The target was a lytic transglycosylase domain-containing protein from Alteromonadales.

Target sequence: MKWYDRAIFTLAKVGYLNDVDLRFPLGFESEITHYAGQQKINPAWAFAITRRESSFMSDANSPAGAKGLMQIMPGTAKQLARKKVSNRYLFKAKNNIKLGTKYLRDLLDRHDGNQVLATAAYNAGPYRVKSWLKNAESLPADVWIETIPFKETREYVKSVLAYQQIYQHKVGQAASLFDHIIAMSINE

Starting sequence of the minibinder: SSLSYEEQHRELDRQFDREREQFSVRFRRLFSSENATEESVRRLNRQFDRMVDEFDARFDRLDRLQ

The predicted pose of the binder on its target:
């Protein structure tokens, strides 16, 4: 059974209107829509990342030191802002979303627009994803996801893709994300 | 006798971390209660945002004295 069958099953579970609105709020909608637009990325993807990273809790702070709504590491923030920024800066929703959507754009560019690779890199870092692609044969994206060595990253990518399908529905986008993923190939 | 800029900055950082941790408890309690609503989550996020703004103002005042 392919992993996207489980993602479809998750969508069926959240098909109840009350559960969808509670489980998948359009949190920080104006900020996410604005900054995703500035970065020319799908806002549904940014909603999905934020939902997975913090559940829209602006105070989120991981044991590893990731901060705020999109769980940005201070080192990543320094690179994106081209200056050191305070933890308080990262806990401000507007600042966090601005940097997080900028990071998603950077990761897309590193992976030639491949959102599956960019999503994996958001969790595991771009250098680990690059190393996983070395000497890899071309694989369909859904198969490649199952080859990700880190269980955490594998589950992260599946969750974000499932969440993005939900958010695409909530923002009125008709295209099926899973049909796109089935057609996609992952290469070195 | 008076605290240095660096000592005052560290004290403000510690105070901010304590306030953030208190919010962390409130957030975890809200989501574990199954009584979370979109409005209650939004309200708690607004309160957190105002707390961060308050500390930004305190840090700005400290920086102006530097």
């Amino acid at each position: 059974m392919k992993w996207y069958d489980r993602a479809i099953f998750t969508l069926a579970k959240v098909g109840y209107l009350n559960d969808v609105d509670l489980r998948f709020p359009l949190g920080f909608e104006s900020e996410i829509t604005h900054y995703a637009g500035q970065q020319k990325i799908n806002p549904a993807w940014a909603f999905a990342i934020t939902r997975r990273e913090s559940s829209f809790m602006s105070d989120a702070n991981s044991p590893a030191g990731a901060k705020g709504l999109m769980q940005i590491m201070p080192g990543t923030a320094k690179q994106l802002a081209r200056k050191k920024v305070s933890n308080r800066y990262l806990f401000k929703a507007k600042n966090n979303i601005k940097l997080g959507t900028k990071y998603l754009r950077d990761l897309l560019d590193r992976h030639d627009g491949n959102q599956v690779l960019a999503t994996a890199a958001y969790n595991a870092g771009p250098y680990r994803v690059k190393s996983w692609l070395k000497n890899a044969e071309s694989l369909p994206a859904d198969v490649w996801i199952e080859t990700i060595p880190f269980k955490e990253t594998r589950e992260y990518v599946k969750s974000v893709l499932a969440y993005q399908q939900i958010y695409q529905h909530k923002v009125g986008q008709a295209a099926s994300l899973f049909d796109h993923i089935i057609a996609m190939s992952i290469n070195e | 006798s008076s605290l240095s800029y660096e000592e005052q900055h560290r004290e403000l950082d510690r105070q901010f971390d304590r306030e953030r941790e208190q919010f962390s408890v409130r957030f975890r309690r809200l989501f574990s209660s199954e009584n979370a609503t979109e409005e209650s989550v939004r309200r708690l996020n607004r309160q957190f945002d105002r707390m961060v703004d308050e500390f930004d103002a305190r840090f700005d005042r400290l920086d102006r004295l530097q």

All structures and binding outcomes described here were computed, and none was measured in an assay.

The predicted outcome of E38R was a loss of binding, and the starting design remained the incumbent, or best design so far. Glu38, in the binder's second helix, had rested against target Pro25, whereas arginine only grazed target Asp21. The reversed charge apparently offered too little to make up for the lost packing.

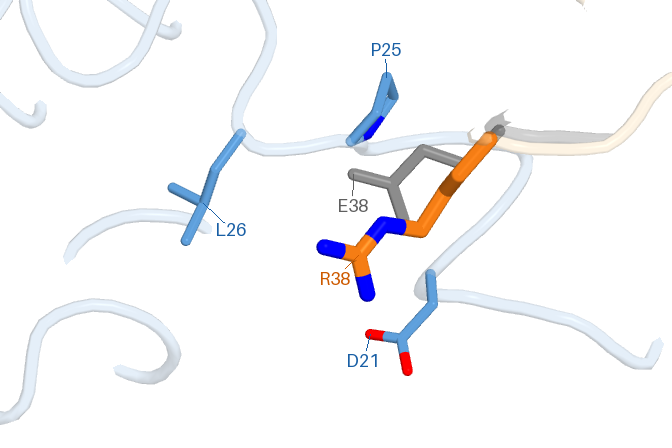
E38R near target Asp21, Pro25 and Leu26, with the old side chain in gray, the new one in orange and target residues in blue. Only one of the repeated predictions is pictured each time, with dashes for its possible hydrogen bonds; the description keeps to bonds found in a majority of the models.

Benchmarked against the incumbent, the variant combining R20N and F31L ranked far lower for predicted binding and was discarded. In the binder's first helix, Arg20 had lain against target Asn61 and Phe91, and Phe31 against target Met57. Both replacements were smaller and may have left these surfaces uncovered, but the variant could not be placed reliably on the target, and neither substitution could be blamed individually.

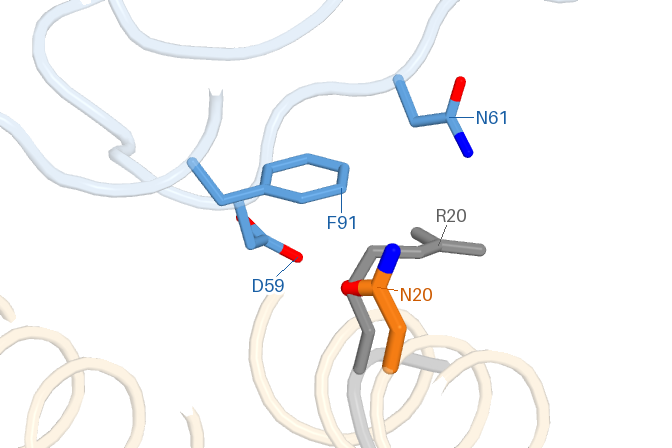
R20N with target Asp59, Asn61 and Phe91.

All told, the F31Y variant was predicted to bind more strongly, and it became the incumbent. Tyrosine preserved the contact with target Met57, extended the packing to target Ser55 and formed a hydrogen bond with that serine's backbone. The gain plausibly came from adding a hydroxyl within reach of a target loop while keeping the aromatic ring.

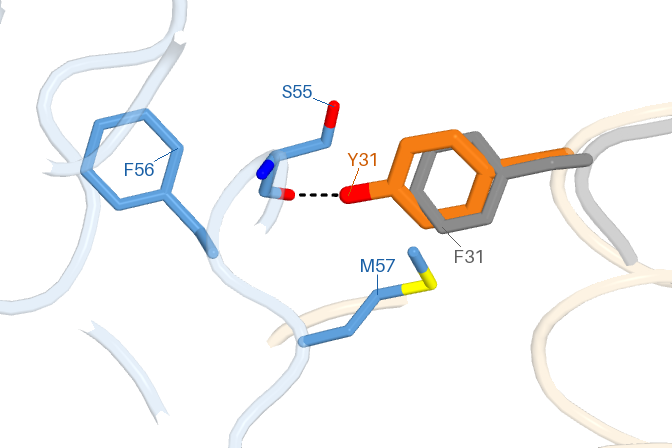
F31Y with target Ser55, Phe56 and Met57.

The predicted effect of F23K together with A36L was much weaker binding, and the pair was dropped. Position 23, in the first helix, only brushed target Asp59 as either phenylalanine or lysine. In the binder's connecting loop, leucine settled against target Leu22, which Ala36 had scarcely reached. These contacts did not explain the loss, although removing an aromatic side chain might have disturbed the binder's own packing.

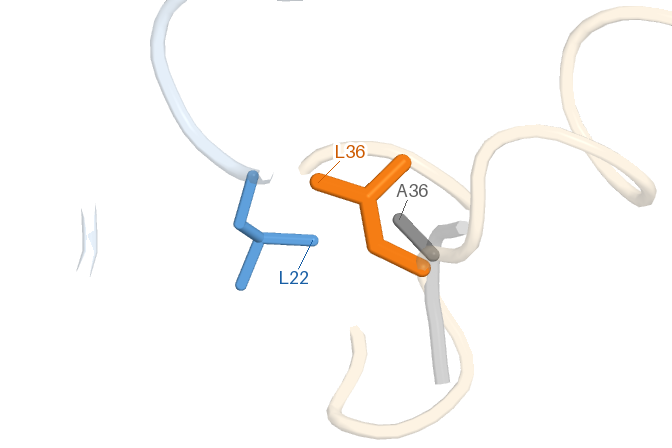
A36L with target Leu22.

The computed outcome of D49E was a gain in binding, and the substitution joined F31Y in the incumbent. Asp49, in the second helix, had formed a salt bridge with target Lys92. The longer glutamate instead lay against that lysine and hydrogen-bonded to the backbone of target Ala93. Elsewhere, binder Arg20 gained a salt bridge and Ser24 a further hydrogen bond, both with target Asp59, while several contacts lapsed, including the salt bridge from binder Asp13 to target Arg88. The extra reach may therefore have helped both locally and through small adjustments across the interface.

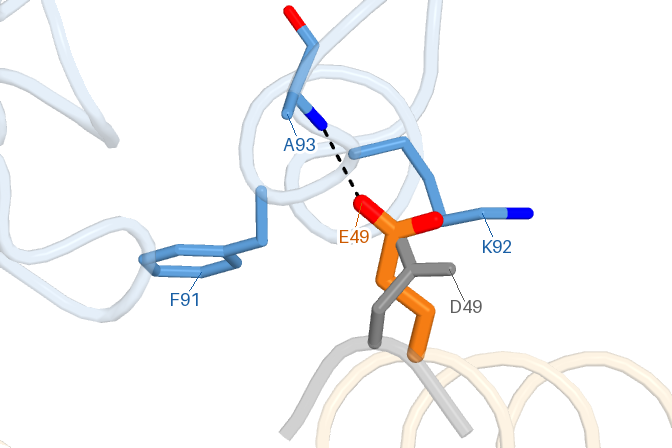
D49E with target Phe91, Lys92 and Ala93.

Against the incumbent, the variant carrying F27D and D56M ranked lower for predicted binding and was set aside. Position 27, in the first helix, still touched target Met57, but now placed a negative charge beside target Asp59. In the second helix, Met56 packed against target Arg88 and Lys92 without the salt bridge that Asp56 had made to the arginine. The binder also shifted on the target. Charge repulsion and the lost ion pair were both plausible causes.

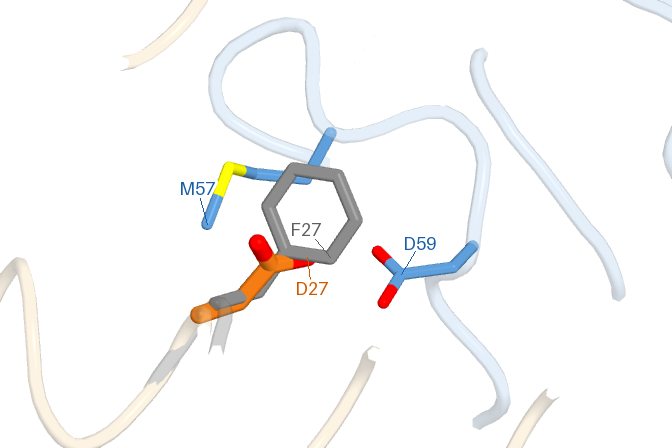
F27D with target Met57 and Asp59, the old binder superimposed on the new pose.

Overall, the S4T variant was predicted to bind about as well as the incumbent and was not adopted. Neither serine nor threonine made a lasting target contact from this loop near the binder's N-terminus. A hydrogen bond from the backbone of binder Ser24 to target Asp59 disappeared, without evident cost.

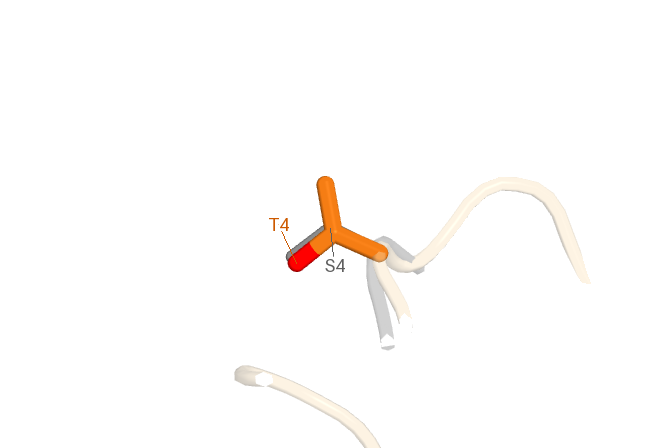
S4T, with no target residue close enough to be drawn.

The expected effect of E49M was much weaker binding, so glutamate was retained. Methionine packed against target Phe28 and Ala93, but gave up the contact with target Lys92 and the hydrogen bond to the Ala93 backbone. Binder Arg20 also lost its polar contacts with target Asp59. Hydrophobic packing seemed a poor replacement for a polar group at this site.

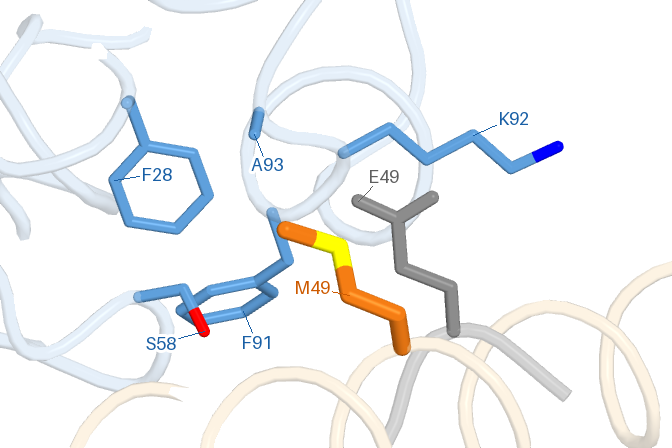
E49M with target Phe28, Ser58, Phe91, Lys92 and Ala93.

The predicted outcome of S24T was a large loss of binding, and the incumbent stood. Threonine kept the hydrogen bonds that serine had made from the first helix to target Asp59. However, the binder moved, losing the Arg20 salt bridge to Asp59 and the contact between its Arg28 and target Met57. The added methyl group may have been difficult to accommodate so close to the target loop.

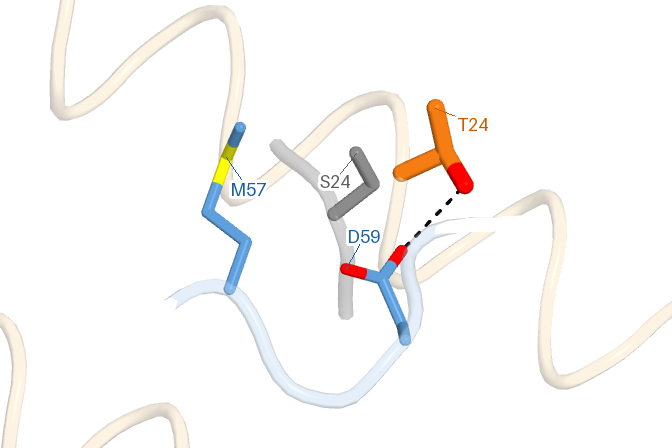
S24T with target Met57 and Asp59.

Compared with the incumbent, the E49R variant ranked lower for predicted binding and was not kept. Arginine made no persistent target contact, forfeiting glutamate's interactions with target Lys92 and Ala93, and the binder shifted. A positive side chain was presumably ill suited to the neighborhood of a lysine, although the loss was smaller than with methionine.

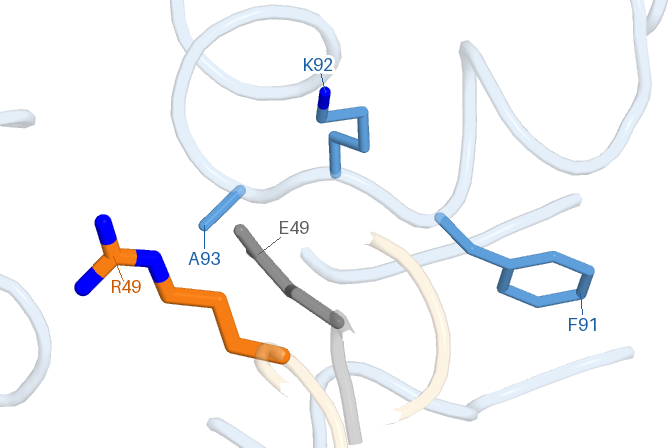
E49R with target Phe91, Lys92 and Ala93.

Taken together, N45H and E49H were predicted to weaken binding, and neither was carried forward. Asn45, in the second helix, had touched target Phe28 and hydrogen-bonded to target Ser58. Histidine kept these interactions and added packing with target Met57 and Ser58 and a hydrogen bond to the target's Phe56 backbone. His49 reproduced glutamate's contacts, so local interactions did not explain the loss. The binder did move, however, and its Arg20 and Ser24 lost bonds to target Asp59, perhaps because the rings needed more room.

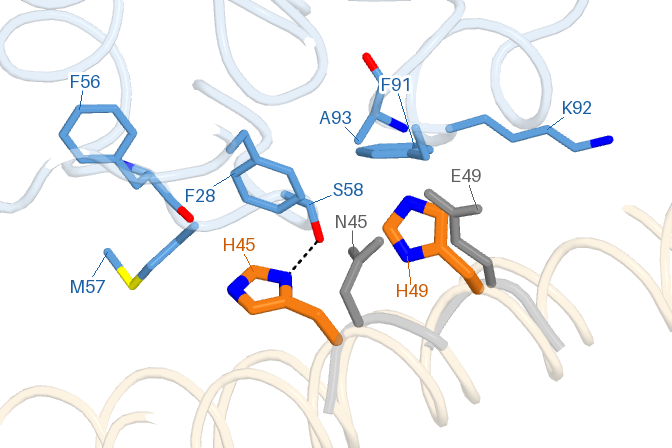
N45H and E49H with target Phe28, Phe56, Met57, Ser58, Phe91, Lys92 and Ala93.

The computed effect of S24L was much weaker binding, and serine was again retained. Leucine lacked the hydroxyl with which serine had engaged target Asp59, and no dependable binding arrangement emerged. Considered alongside threonine, which had a hydroxyl yet also fared poorly, this suggested that position 24 had little room for a larger side chain.

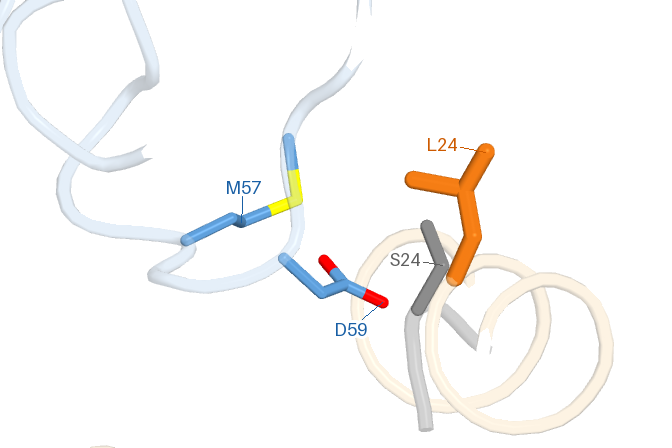
S24L with target Met57 and Asp59.

The modelled outcome of D17N was a loss of binding, leaving the incumbent unchanged. Asp17, in the first helix, had only skimmed target Asn61, and asparagine made no stable contact. Binder Arg20 and Ser24 lost bonds to target Asp59. The aspartate may have helped orient Arg20, one helical turn away, but its own target contact was too slight to explain the result.

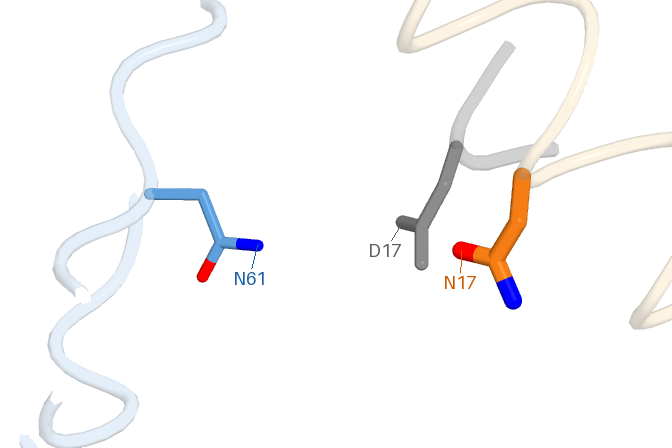
D17N with target Asn61.

Benchmarked against the incumbent, the R42E variant ranked lower for predicted binding and was discarded. From the second helix, Arg42 had formed a hydrogen bond with target Ser30 and a salt bridge with target Glu31. Glutamate made neither, consistent with this acidic part of the target favoring a positive partner.

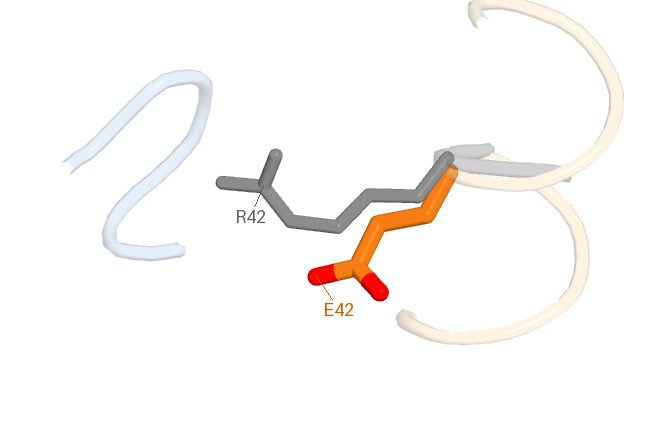
R42E, with the old binder superimposed on the new pose and no target residue close enough to be drawn.

All told, the Y31F reversion was predicted to bind more weakly, so tyrosine stayed. In the incumbent, Tyr31 packed against target Pro25, Phe56 and Met57 and hydrogen-bonded to the Phe56 backbone. Phenylalanine kept only the Met57 contact. The hydroxyl thus appeared useful in a second sequence background, although its backbone partner differed.

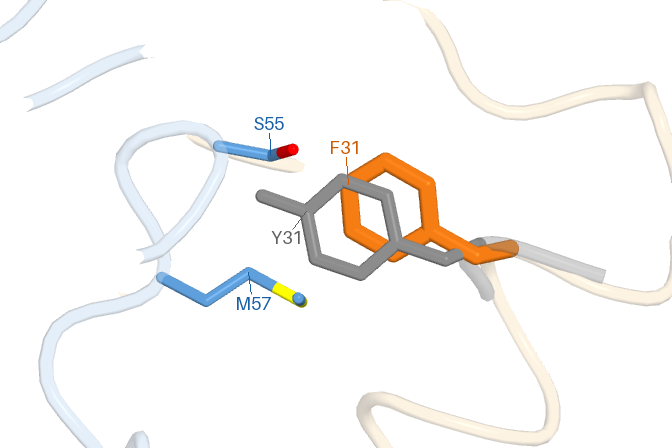
Y31F with target Ser55 and Met57, the old binder superimposed on the new pose.

The expected effect of D53Q was weaker binding, and it was not adopted. Asp53, in the second helix, had formed a salt bridge with target Lys92, whereas neutral glutamine found no regular partner. The negative charge probably mattered here, although binder Arg20 and Ser24 also lost bonds to target Asp59.

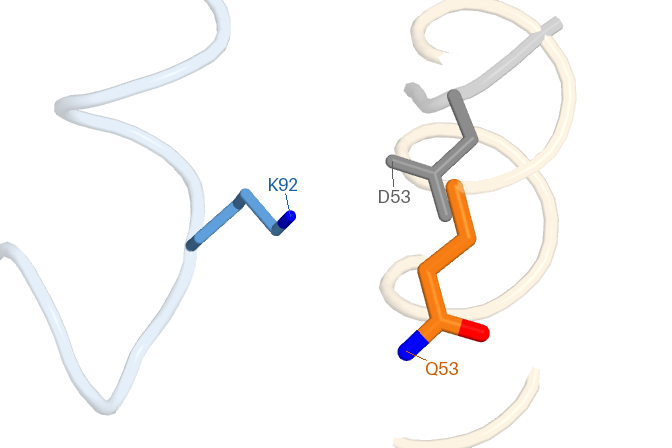
D53Q with target Lys92.

The predicted outcome of F16E with N45A was a large loss of binding, and the pair was rejected. Phe16, in the first helix, had lain against target Arg88 and Phe91, while Asn45 had engaged target Phe28 and Ser58. The variant yielded no trustworthy placement on the target. Losing either the aromatic surface or the hydrogen-bonding amide could have been responsible.

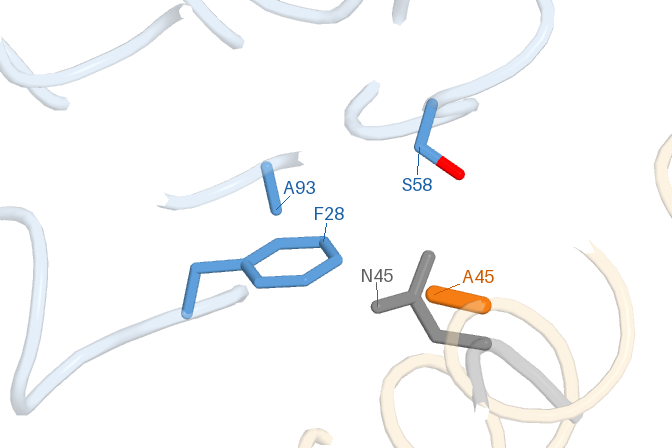
N45A with target Phe28, Ser58 and Ala93.

Set against the incumbent, the variant combining A36L and E38Q ranked higher for predicted binding and replaced it. Glu38 had by then come to lie near the like-charged target Glu29. Neutral glutamine hydrogen-bonded to the backbone of target Asp21 and packed against target Pro25, while Leu36 lightly touched target Leu22, which alanine had not steadily contacted. The binder shifted, and its Tyr31 and Asn45 regained hydrogen bonds to the target backbone. Relief of repulsion was a plausible contribution, but the substitutions were not separated. The Arg20 salt bridge to target Asp59 was lost here too, so its disappearance alone was unlikely to explain the earlier losses.

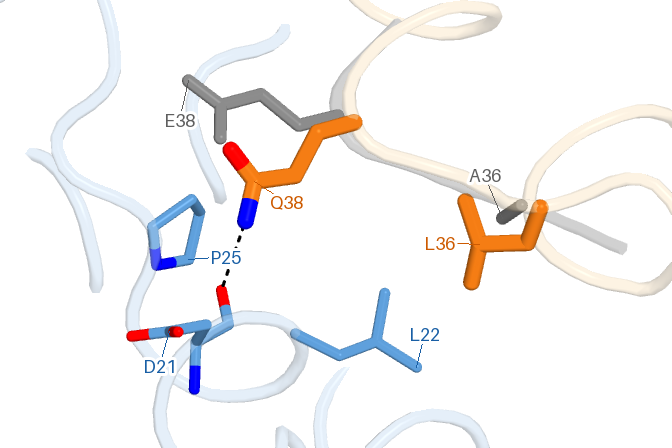
E38Q and A36L with target Asp21, Leu22 and Pro25, the old binder superimposed on the new pose.

This variant was the best overall. Carrying F31Y, A36L, E38Q and D49E, it was predicted to bind far better than the starting design, with a confidently modelled interface.

Final sequence: SSLSYEEQHRELDRQFDREREQFSVRFRRLYSSENLTQESVRRLNRQFERMVDEFDARFDRLDRLQ

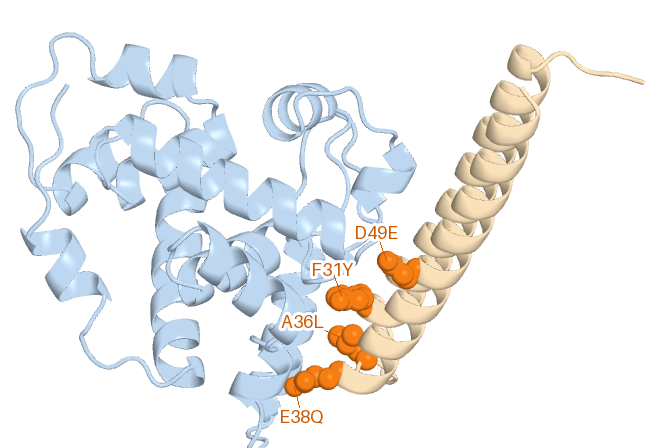
The final complex, with the target in pale blue, the binder in pale orange and side chains differing from the start as orange spheres.

The predictions favored a binder that covered the target loop from Ser55 to Asn61 and complemented the basic patch at Arg88 and Lys92. Along the loop, they preferred a small serine at binder position 24 beside target Asp59, and tyrosine at 31 to combine packing on target Met57 with a backbone hydrogen bond. Binder Phe16, Arg20, Phe27 and Asn45 also carried the interface, although they were changed only in paired substitutions, and Phe48 packed against target Ser58, Asp59 and Phe91 without being tested.

Facing the basic patch, the predictions favored glutamate at binder position 49 and aspartate at 53 and, less certainly, 56. Toward the target's Asp21 and Pro25, they favored a neutral amide at 38, tested only together with Leu36. Binder Asp17 and Arg42 were best left in place, although neither made a notable contact in the final model. The changes to avoid were added bulk at 24, removal of the hydroxyl at 31, arginine at 38, methionine or arginine at 49, neutralization of 53 and, probably, a negative charge beside target Asp59.